# Mutating a minibinder against BLOC-1 subunit 7

The target is biogenesis of lysosome-related organelles complex 1 (BLOC-1) subunit 7, from Anthozoa.

Target sequence: MADDIAVMSPPDATSREALSEGLLNLFKPAIQELDSKVHNVRQSQVELRTQIDALTEDLHKLQELQEIPLDLEPYVKKLMNSRRRIMLVNNILQNAQERLGRLHQSVTKETAKRKALLDASSKS

Starting binder sequence: SLKEKIKLIKKIKKRLKSVASGDFKEQIAFAKLAGDDIDEDEKKDVKKDAKKDKEDIDSIREDLSKYFTKYLKRLKKS

Folding the sequences together gives this model.
Amino acid sequence: MADDIAVMSPPDATSREALSEGLLNLFKPAIQELDSKVHNVRQSQVELRTQIDALTEDLHKLQELQEIPLDLEPYVKKLMNSRRRIMLVNNILQNAQERLGRLHQSVTKETAKRKALLDASSKS
Amino acid sequence: SLKEKIKLIKKIKKRLKSVASGDFKEQIAFAKLAGDDIDEDEKKDVKKDAKKDKEDIDSIREDLSKYFTKYLKRLKKS
């Protein structure tokens, strides 16, 4: 008697909660994939910055020796500009990771809330 | 010394070859991602900066690698 809404006739609120949970479960893998891609880009930014710093140091050593007629300053300036842009991009990526983290947390909380509501409806 | 200078120049050539060999592809691929979670202006900025950095690094690599190769050849002939 009390358990007669078993199949596909749950109250509209219970049916909407189940559909909402299904949609939220579709978002989780997409968020995780995007977060992985942001992580990969940030890792490559770290590697690029390290390579630029090492190259800049070696060019400065050549400048100090004054052994080469070529003026290295224009190249050092370009490397310094690239280093600055890399740091700006890294800030953009950090902000993106923070937003993805908040979104993942929200989806996780909403999924748990909807599951709890769905479980409560089934037991009544 | 000449030996130290040659060693440093060879080290620089090696770094020029390896710098950013694949990193810009990943940045450009990220900028092509569709998603409401990442601001379109931010994706556009990342793509623009990655292209500029690639252009600058490629220019430095080409100019300096050619120069140092010729410089080392002249030292071997003397």

All structures and binding effects here are model predictions, and experiments might show something different.

## Contacts along the two helices

R15->K/Y67->M leaves the binder an about equally good binder in the prediction. In the binder's first helix, K15 reproduces arginine's salt bridge to target D58 and its packing against A54 and L55, as suits another long, positive side chain. In the second helix, M67 keeps target L70 and trades I68 for Y75. The starting design remains the parent sequence.

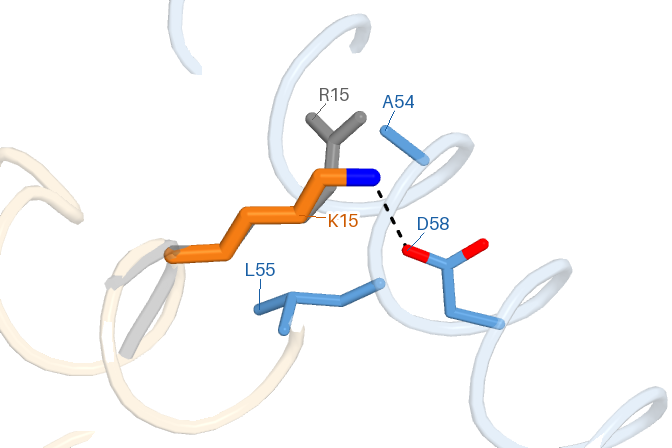
R15->K beside target A54, L55 and D58, with the old side chain gray, the new one orange and target residues blue. Each close-up shows one of several predicted models, with close polar atoms joined by dashes; the text goes by what most predictions agree on, which may be fewer bonds.

Once L64->H/Y71->R is introduced, the binder is predicted to become far weaker, and the model cannot place it reliably. In the parent sequence, L64 lies against target L59 and Y75, while Y71 touches target I68 and hydrogen-bonds to the backbone of E67. More polar side chains may suit this largely nonpolar patch poorly. Neither mutation is kept.

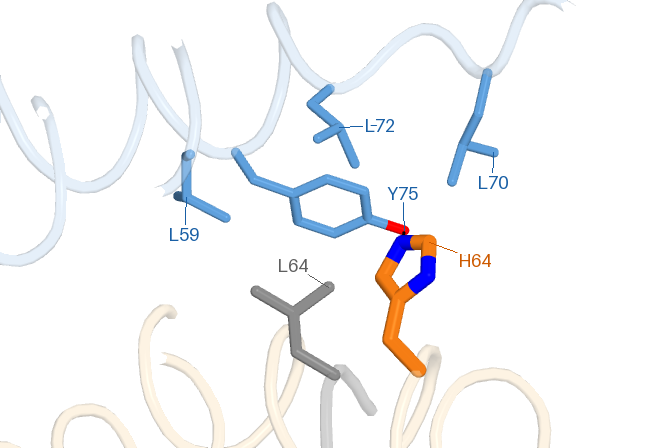
L64->H with target L59, L70, L72 and Y75.

If the binder is given I12->M/L33->I/E42->K/D49->N, it will likely bind the target worse. M12, I33 and N49 retain their predecessors' packing partners, and M12 adds target L55. K42, however, puts a positive charge where glutamate paired with target R99. That lost salt bridge may contribute, as may contacts lost by binder L8, I9 and K11. The variant is dropped.

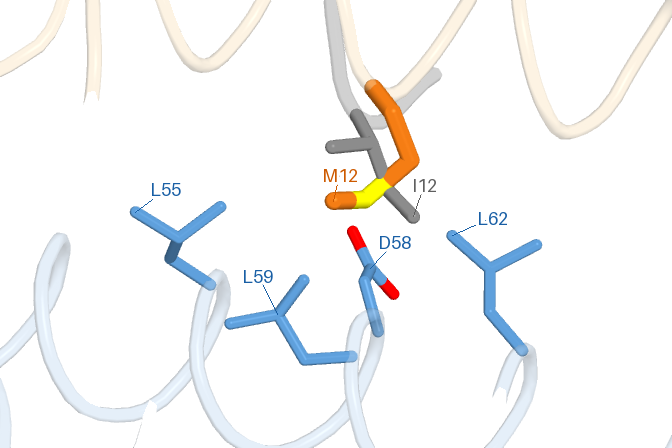
I12->M with target L55, D58, L59 and L62.

## The second helix and the positions around it

L16->M/K52->G/D53->Q/L64->M leaves the binder much weaker, according to the model. Both methionines keep the contacts the leucines made. Q53 hydrogen-bonds to target Q45 but gives up aspartate's hydrogen bond to S82 and salt bridge to R85, although binder D49 now pairs with R85. G52 scarcely reaches that arginine, and glycine tends to destabilize helices. Either change could matter, and the parent sequence stays.

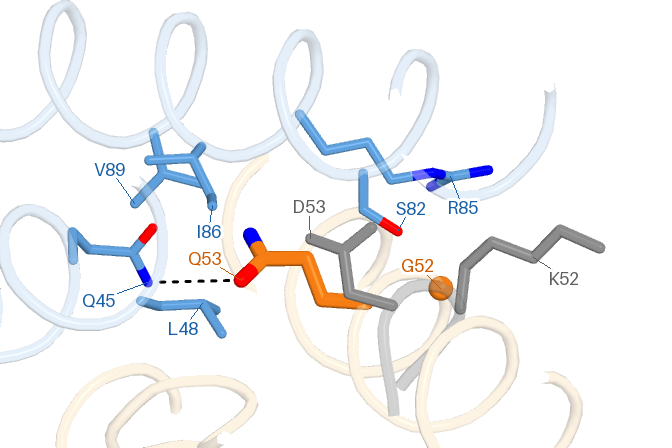
D53->Q and K52->G near target Q45, S82 and R85.

Once K5->N/F30->Y/L64->W/Y71->W is introduced, predicted binding becomes far weaker, with no trustworthy arrangement of the complex. N5 cannot form lysine's salt bridge to target E67. Y30 brings a hydroxyl to a site where phenylalanine met nonpolar target V38, V41 and L93, and the tryptophans add bulk toward the binder's C-terminus. These possible causes cannot be separated, and all are discarded.

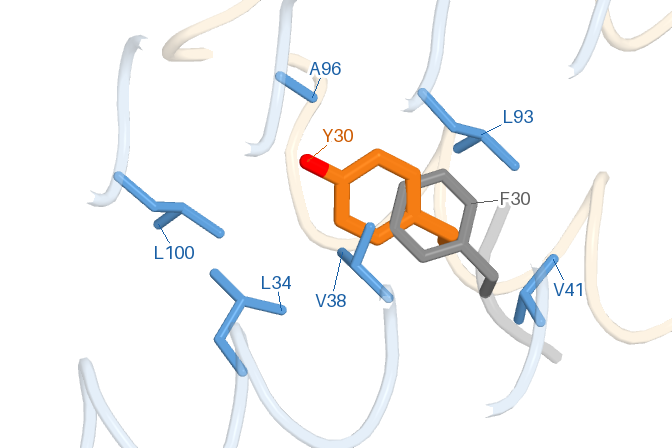
F30->Y with target residues including V38, V41 and L93.

If the binder is given I38->M/V46->F/L64->V/F68->Y, it will likely bind much worse. In the binder's loop, M38 loses target A96 and only grazes I92. F46 meets target L88 in place of V89 and I92, and the shorter V64 no longer reaches L59. Y68 keeps target L62 and adds a hydrogen bond to Q66, but this apparently cannot offset the disturbed nonpolar packing. The parent sequence is unchanged.

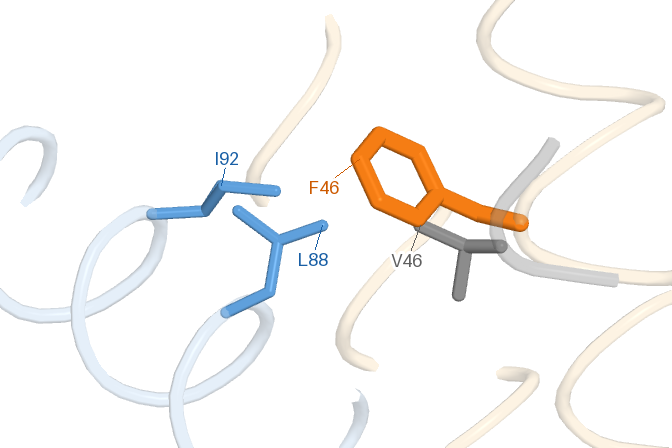
V46->F near target L88 and I92, with the old binder laid onto the new pose.

R15->F/Q27->S/K52->D/L64->F leaves the binder far weaker in the model, and its position on the target is uncertain. F15 has no charge to pair with target D58, S27 is shorter than the glutamine that hydrogen-bonded to target Q45, and F64 puts a rigid ring where leucine fitted. D52 also reverses a charge beside target R85. No single mutation can be blamed, and none is retained.

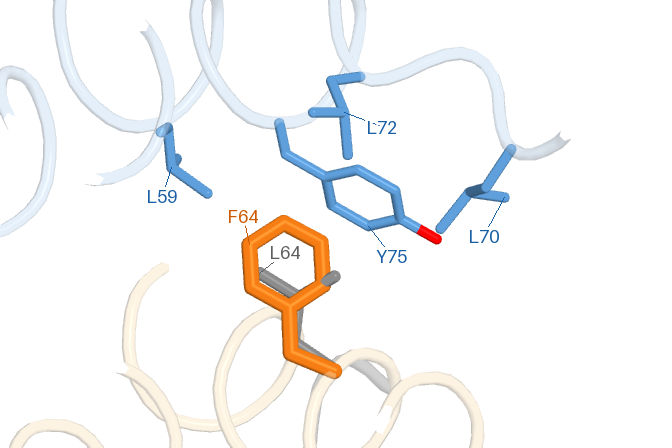
L64->F with target L59, L70, L72 and Y75.

Once D49->Q/I60->Y is introduced, the binder is expected to become much weaker. Q49 keeps target V89 but loses R85, and Y60 keeps target K78 and L79 but loses Y75. The hydrogen bonds from binder D53 to target S82 and from binder D63 to target Y75 also disappear. This suggests that the second helix sits less well, perhaps because tyrosine is too large at position 60. The pair is rejected.

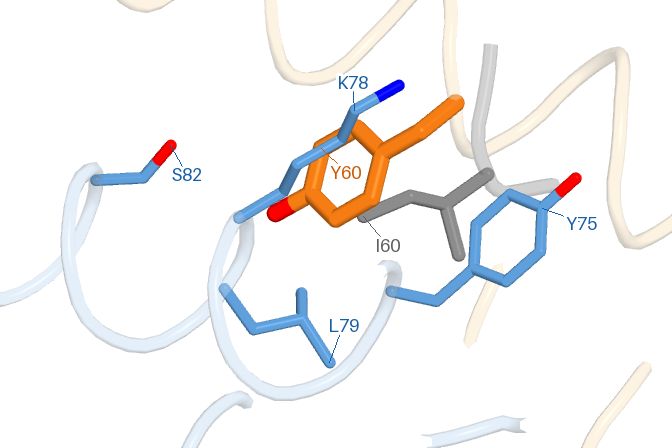
I60->Y with target Y75, K78, L79 and S82.

If the binder is given L16->D/D56->V/I57->L/L64->M, it will likely bind far worse, and no dependable complex emerges. D16 places a charge where leucine touched target L55, which is generally costly at a nonpolar contact. V56 removes a salt bridge to target R85. The changes at 57 and 64, which faced target I52 and L59 respectively, are milder chemically but are not tested alone. The parent sequence stands.

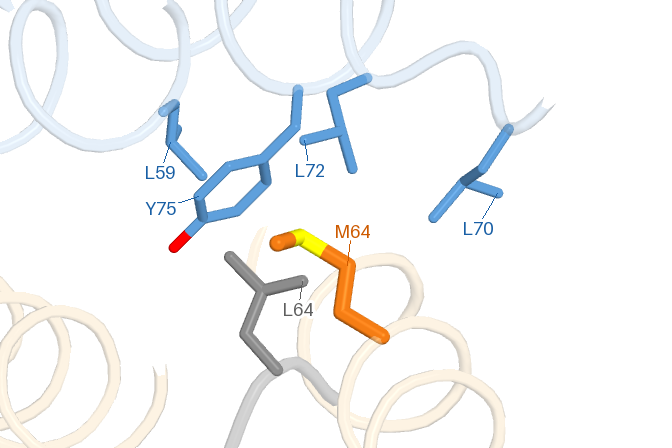
L64->M with target L59, L70, L72 and Y75.

## Polar positions and aromatic contacts

Q27->N/D63->L leaves the binder weaker by prediction. N27, in the first helix, still touches target Q45 and also meets V41, but its hydrogen bond moves from Q45 to S44. L63 rests against target Y75 without being able to hydrogen-bond as aspartate did. Binder V46 loses target V89 as well. These changes may together account for the decline, and the mutations are not carried forward.

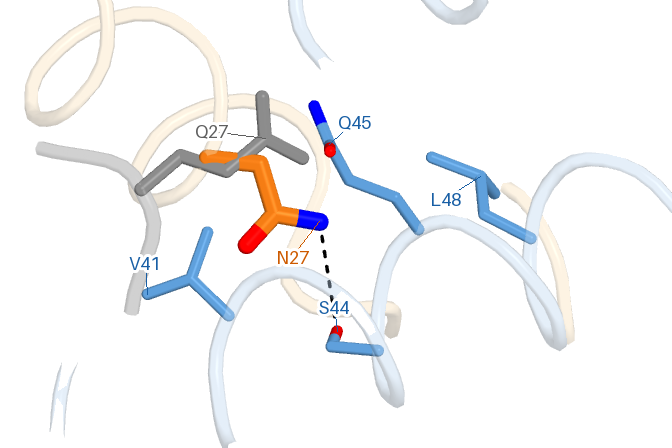
Q27->N with target V41, S44, Q45 and L48.

Once S18->Q/Q27->M/D53->Y/I60->Y is introduced, the modelled binder becomes far weaker and has no well-defined placement. S18 had only a marginal contact with target Q51. The other mutations look more disruptive: M27 gives up the polar group that bonded to target Q45, Y53 removes the charge that paired with R85, and Y60 again enlarges a closely packed position. The variant is set aside.

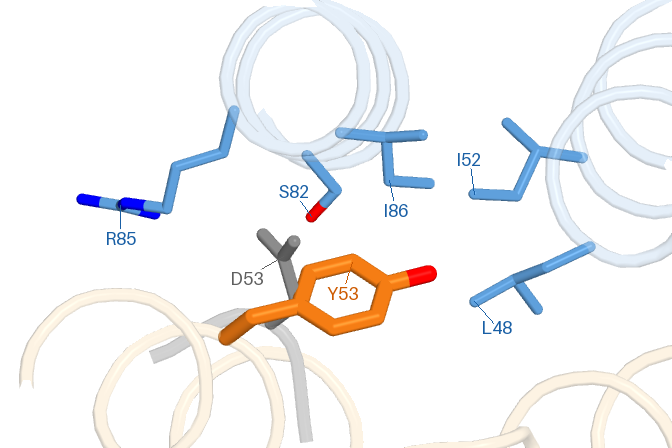
D53->Y with target residues including S82, R85 and I86.

If the binder is given S18->A/D37->G, it will likely bind the target much as before. A18 only brushes target Q51, as serine did. In the loop, G37 gives up aspartate's contact with target L100 and finds no lasting partner. Both original side chains appear to contribute little, and the parent sequence is kept.

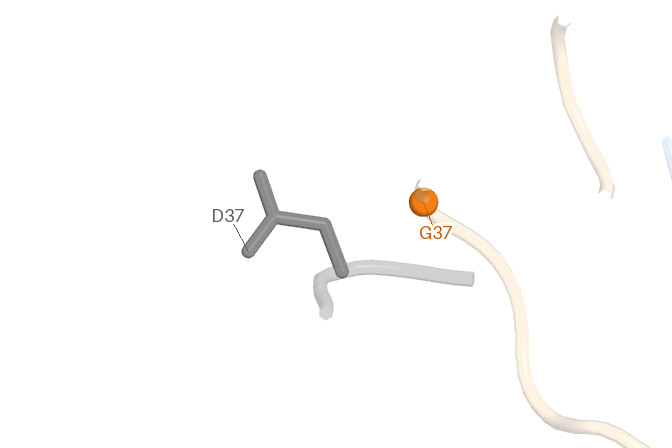
D37->G, with the old binder laid onto the new pose and no target residue close enough to be drawn.

L64->I/Y67->I leaves the binder a much weaker binder in the calculation. I64 holds target Y75 but loses L59, while I67 loses target I68 and only skims L70 and Y75. Binder D63 also loses its hydrogen bond to Y75. Isoleucine is as nonpolar as leucine but branches nearer the backbone, so shape and reach probably matter in this patch. Neither mutation is adopted.

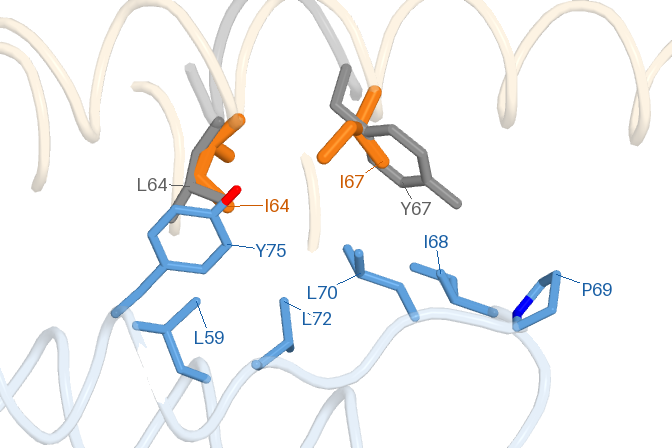
L64->I and Y67->I with target residues including L59, I68, L70 and Y75.

Once R15->Y/Y67->G is introduced, the binder is predicted to become far weaker, with no reliable docking position. Y15 cannot make the salt bridge to target D58, and G67 has no side chain to cover target I68 and L70. Lysine and methionine were tolerated at these same positions, which suggests that the charge at 15, the bulk at 67, or both are needed. The parent sequence stays.

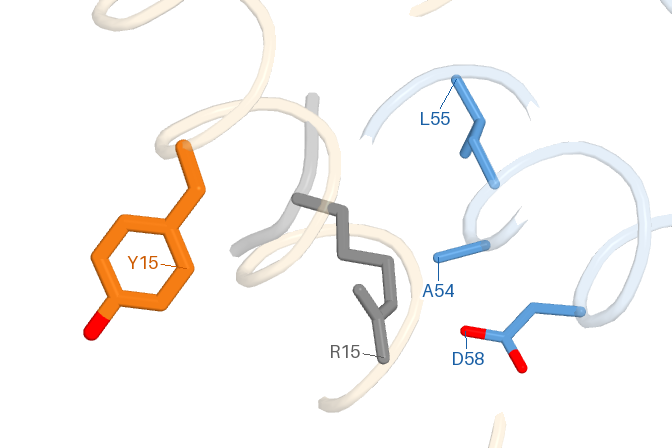
R15->Y near target A54, L55 and D58, with the variant laid onto the earlier design's pose.

## The loop and its flanking helices

If the binder is given S18->E/E42->S, it will likely bind about as well as the parent sequence. Residue 18 gains a backbone hydrogen bond with target Q51. S42 loses the salt bridge to target R99 and most of the contact with I92. That bridge therefore seems dispensable, unless the gain at 18 masks its loss. The variant is not carried forward.

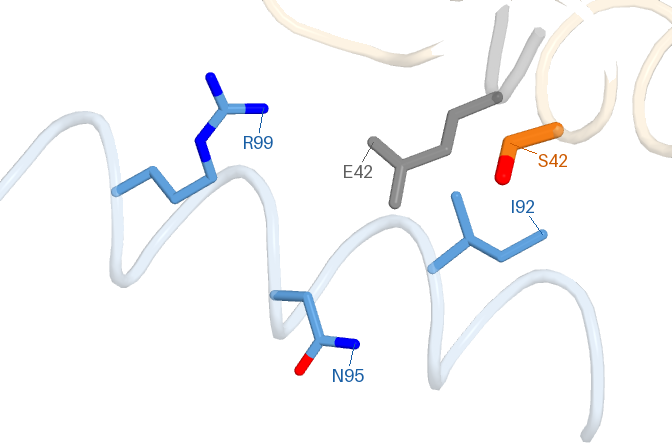
E42->S with target I92, N95 and R99.

I38->F/D45->K leaves the binder a stronger binder in the prediction. Where isoleucine reached target A96, the ring of F38 extends from the loop across I92, L93 and A96. D45 only grazed target I92, whereas K45 lies against both L88 and I92, presumably using its long hydrocarbon stem. Either mutation or both may help by covering more nonpolar surface. This variant becomes the parent sequence.

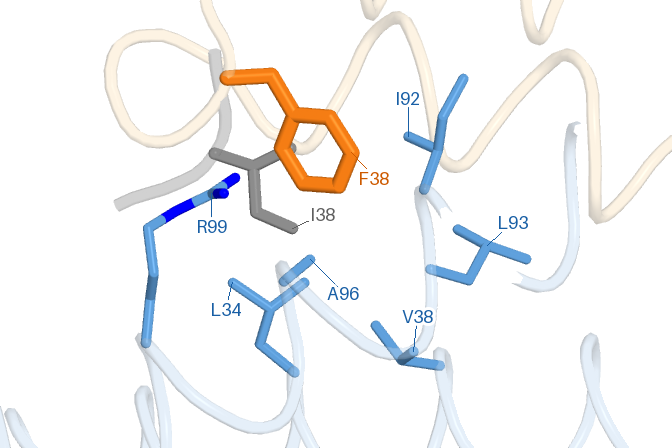
I38->F with target residues including I92, L93 and A96.

Once E26->S/D36->T/E42->D/D49->L is introduced, the binder is predicted to become tighter than this new parent sequence. E26 had only a faint contact with target V41, while S26 hydrogen-bonds to Q45 and to S44, including its backbone. T36 meets target L34 and K37, where aspartate had no steady partner. D42 preserves the I92 contact and R99 salt bridge, and L49 adds target L88 to R85 and V89.

Binder V19 also gains packing against the target, while binder K5, F24 and Q27 lose some. The new hydrogen bonds and nonpolar contacts plausibly outweigh those losses, though no one mutation can be credited. All four are kept.

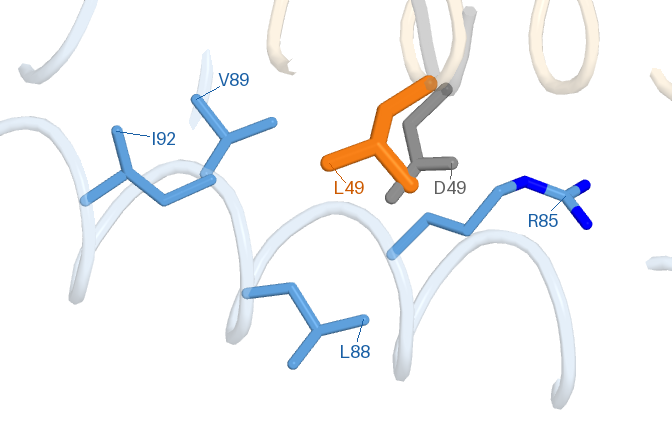
D49->L with target R85, L88, V89 and I92.

## The complete interface

The best design carries E26->S/D36->T/I38->F/E42->D/D45->K/D49->L. It is predicted to bind far better than the starting design, and its interface is modelled with confidence.

Final binder sequence: SLKEKIKLIKKIKKRLKSVASGDFKSQIAFAKLAGTDFDEDDKKKVKKLAKKDKEDIDSIREDLSKYFTKYLKRLKKS

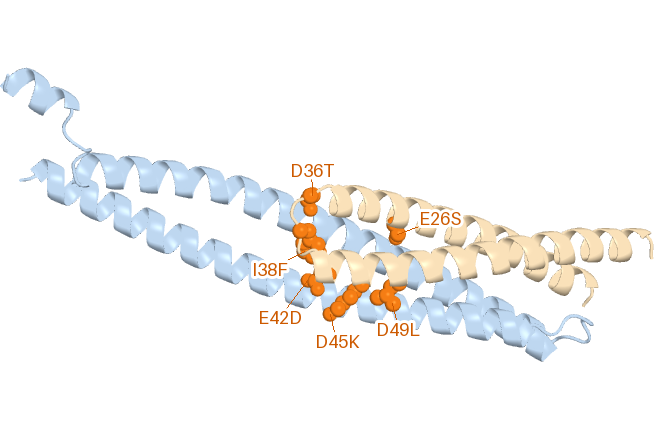
The final complex, with the target pale blue, the binder pale orange and side chains that differ from the start as orange spheres.

The predictions favor nonpolar side chains of matching shape along both binder helices. Binder L8, I9, I12, L16, V19 and F68 cover the target stretch from Q51 to L62, while binder I60, L64 and Y67 meet target L59, I68, L70, Y75 and L79. Every variant that replaces L64 or I60 has much weaker predicted binding, though always alongside other mutations, so these residues are best preserved. Position 67 appears to accept tyrosine or methionine.

Around the loop, the predictions favor fuller coverage of target L88, V89, I92, L93 and A96, supplied by binder F30, F38, V46, L49 and the stem of K45. The favored polar contacts are a positive residue at binder position 15 for target D58, aspartates at 53 and 56 for target R85, D63 for target Y75, and a small hydroxyl at 26 for target S44 and Q45. Binder positions 18 and 37 seem permissive, and position 42 accepts acidic or small polar residues.

The patterns to avoid, each inferred from combined mutations, are charges at nonpolar contacts such as binder position 16, aromatic rings at 15, 46, 53, 60 or 64, glycine at helical contact positions, and a positive charge at 42 facing target R99.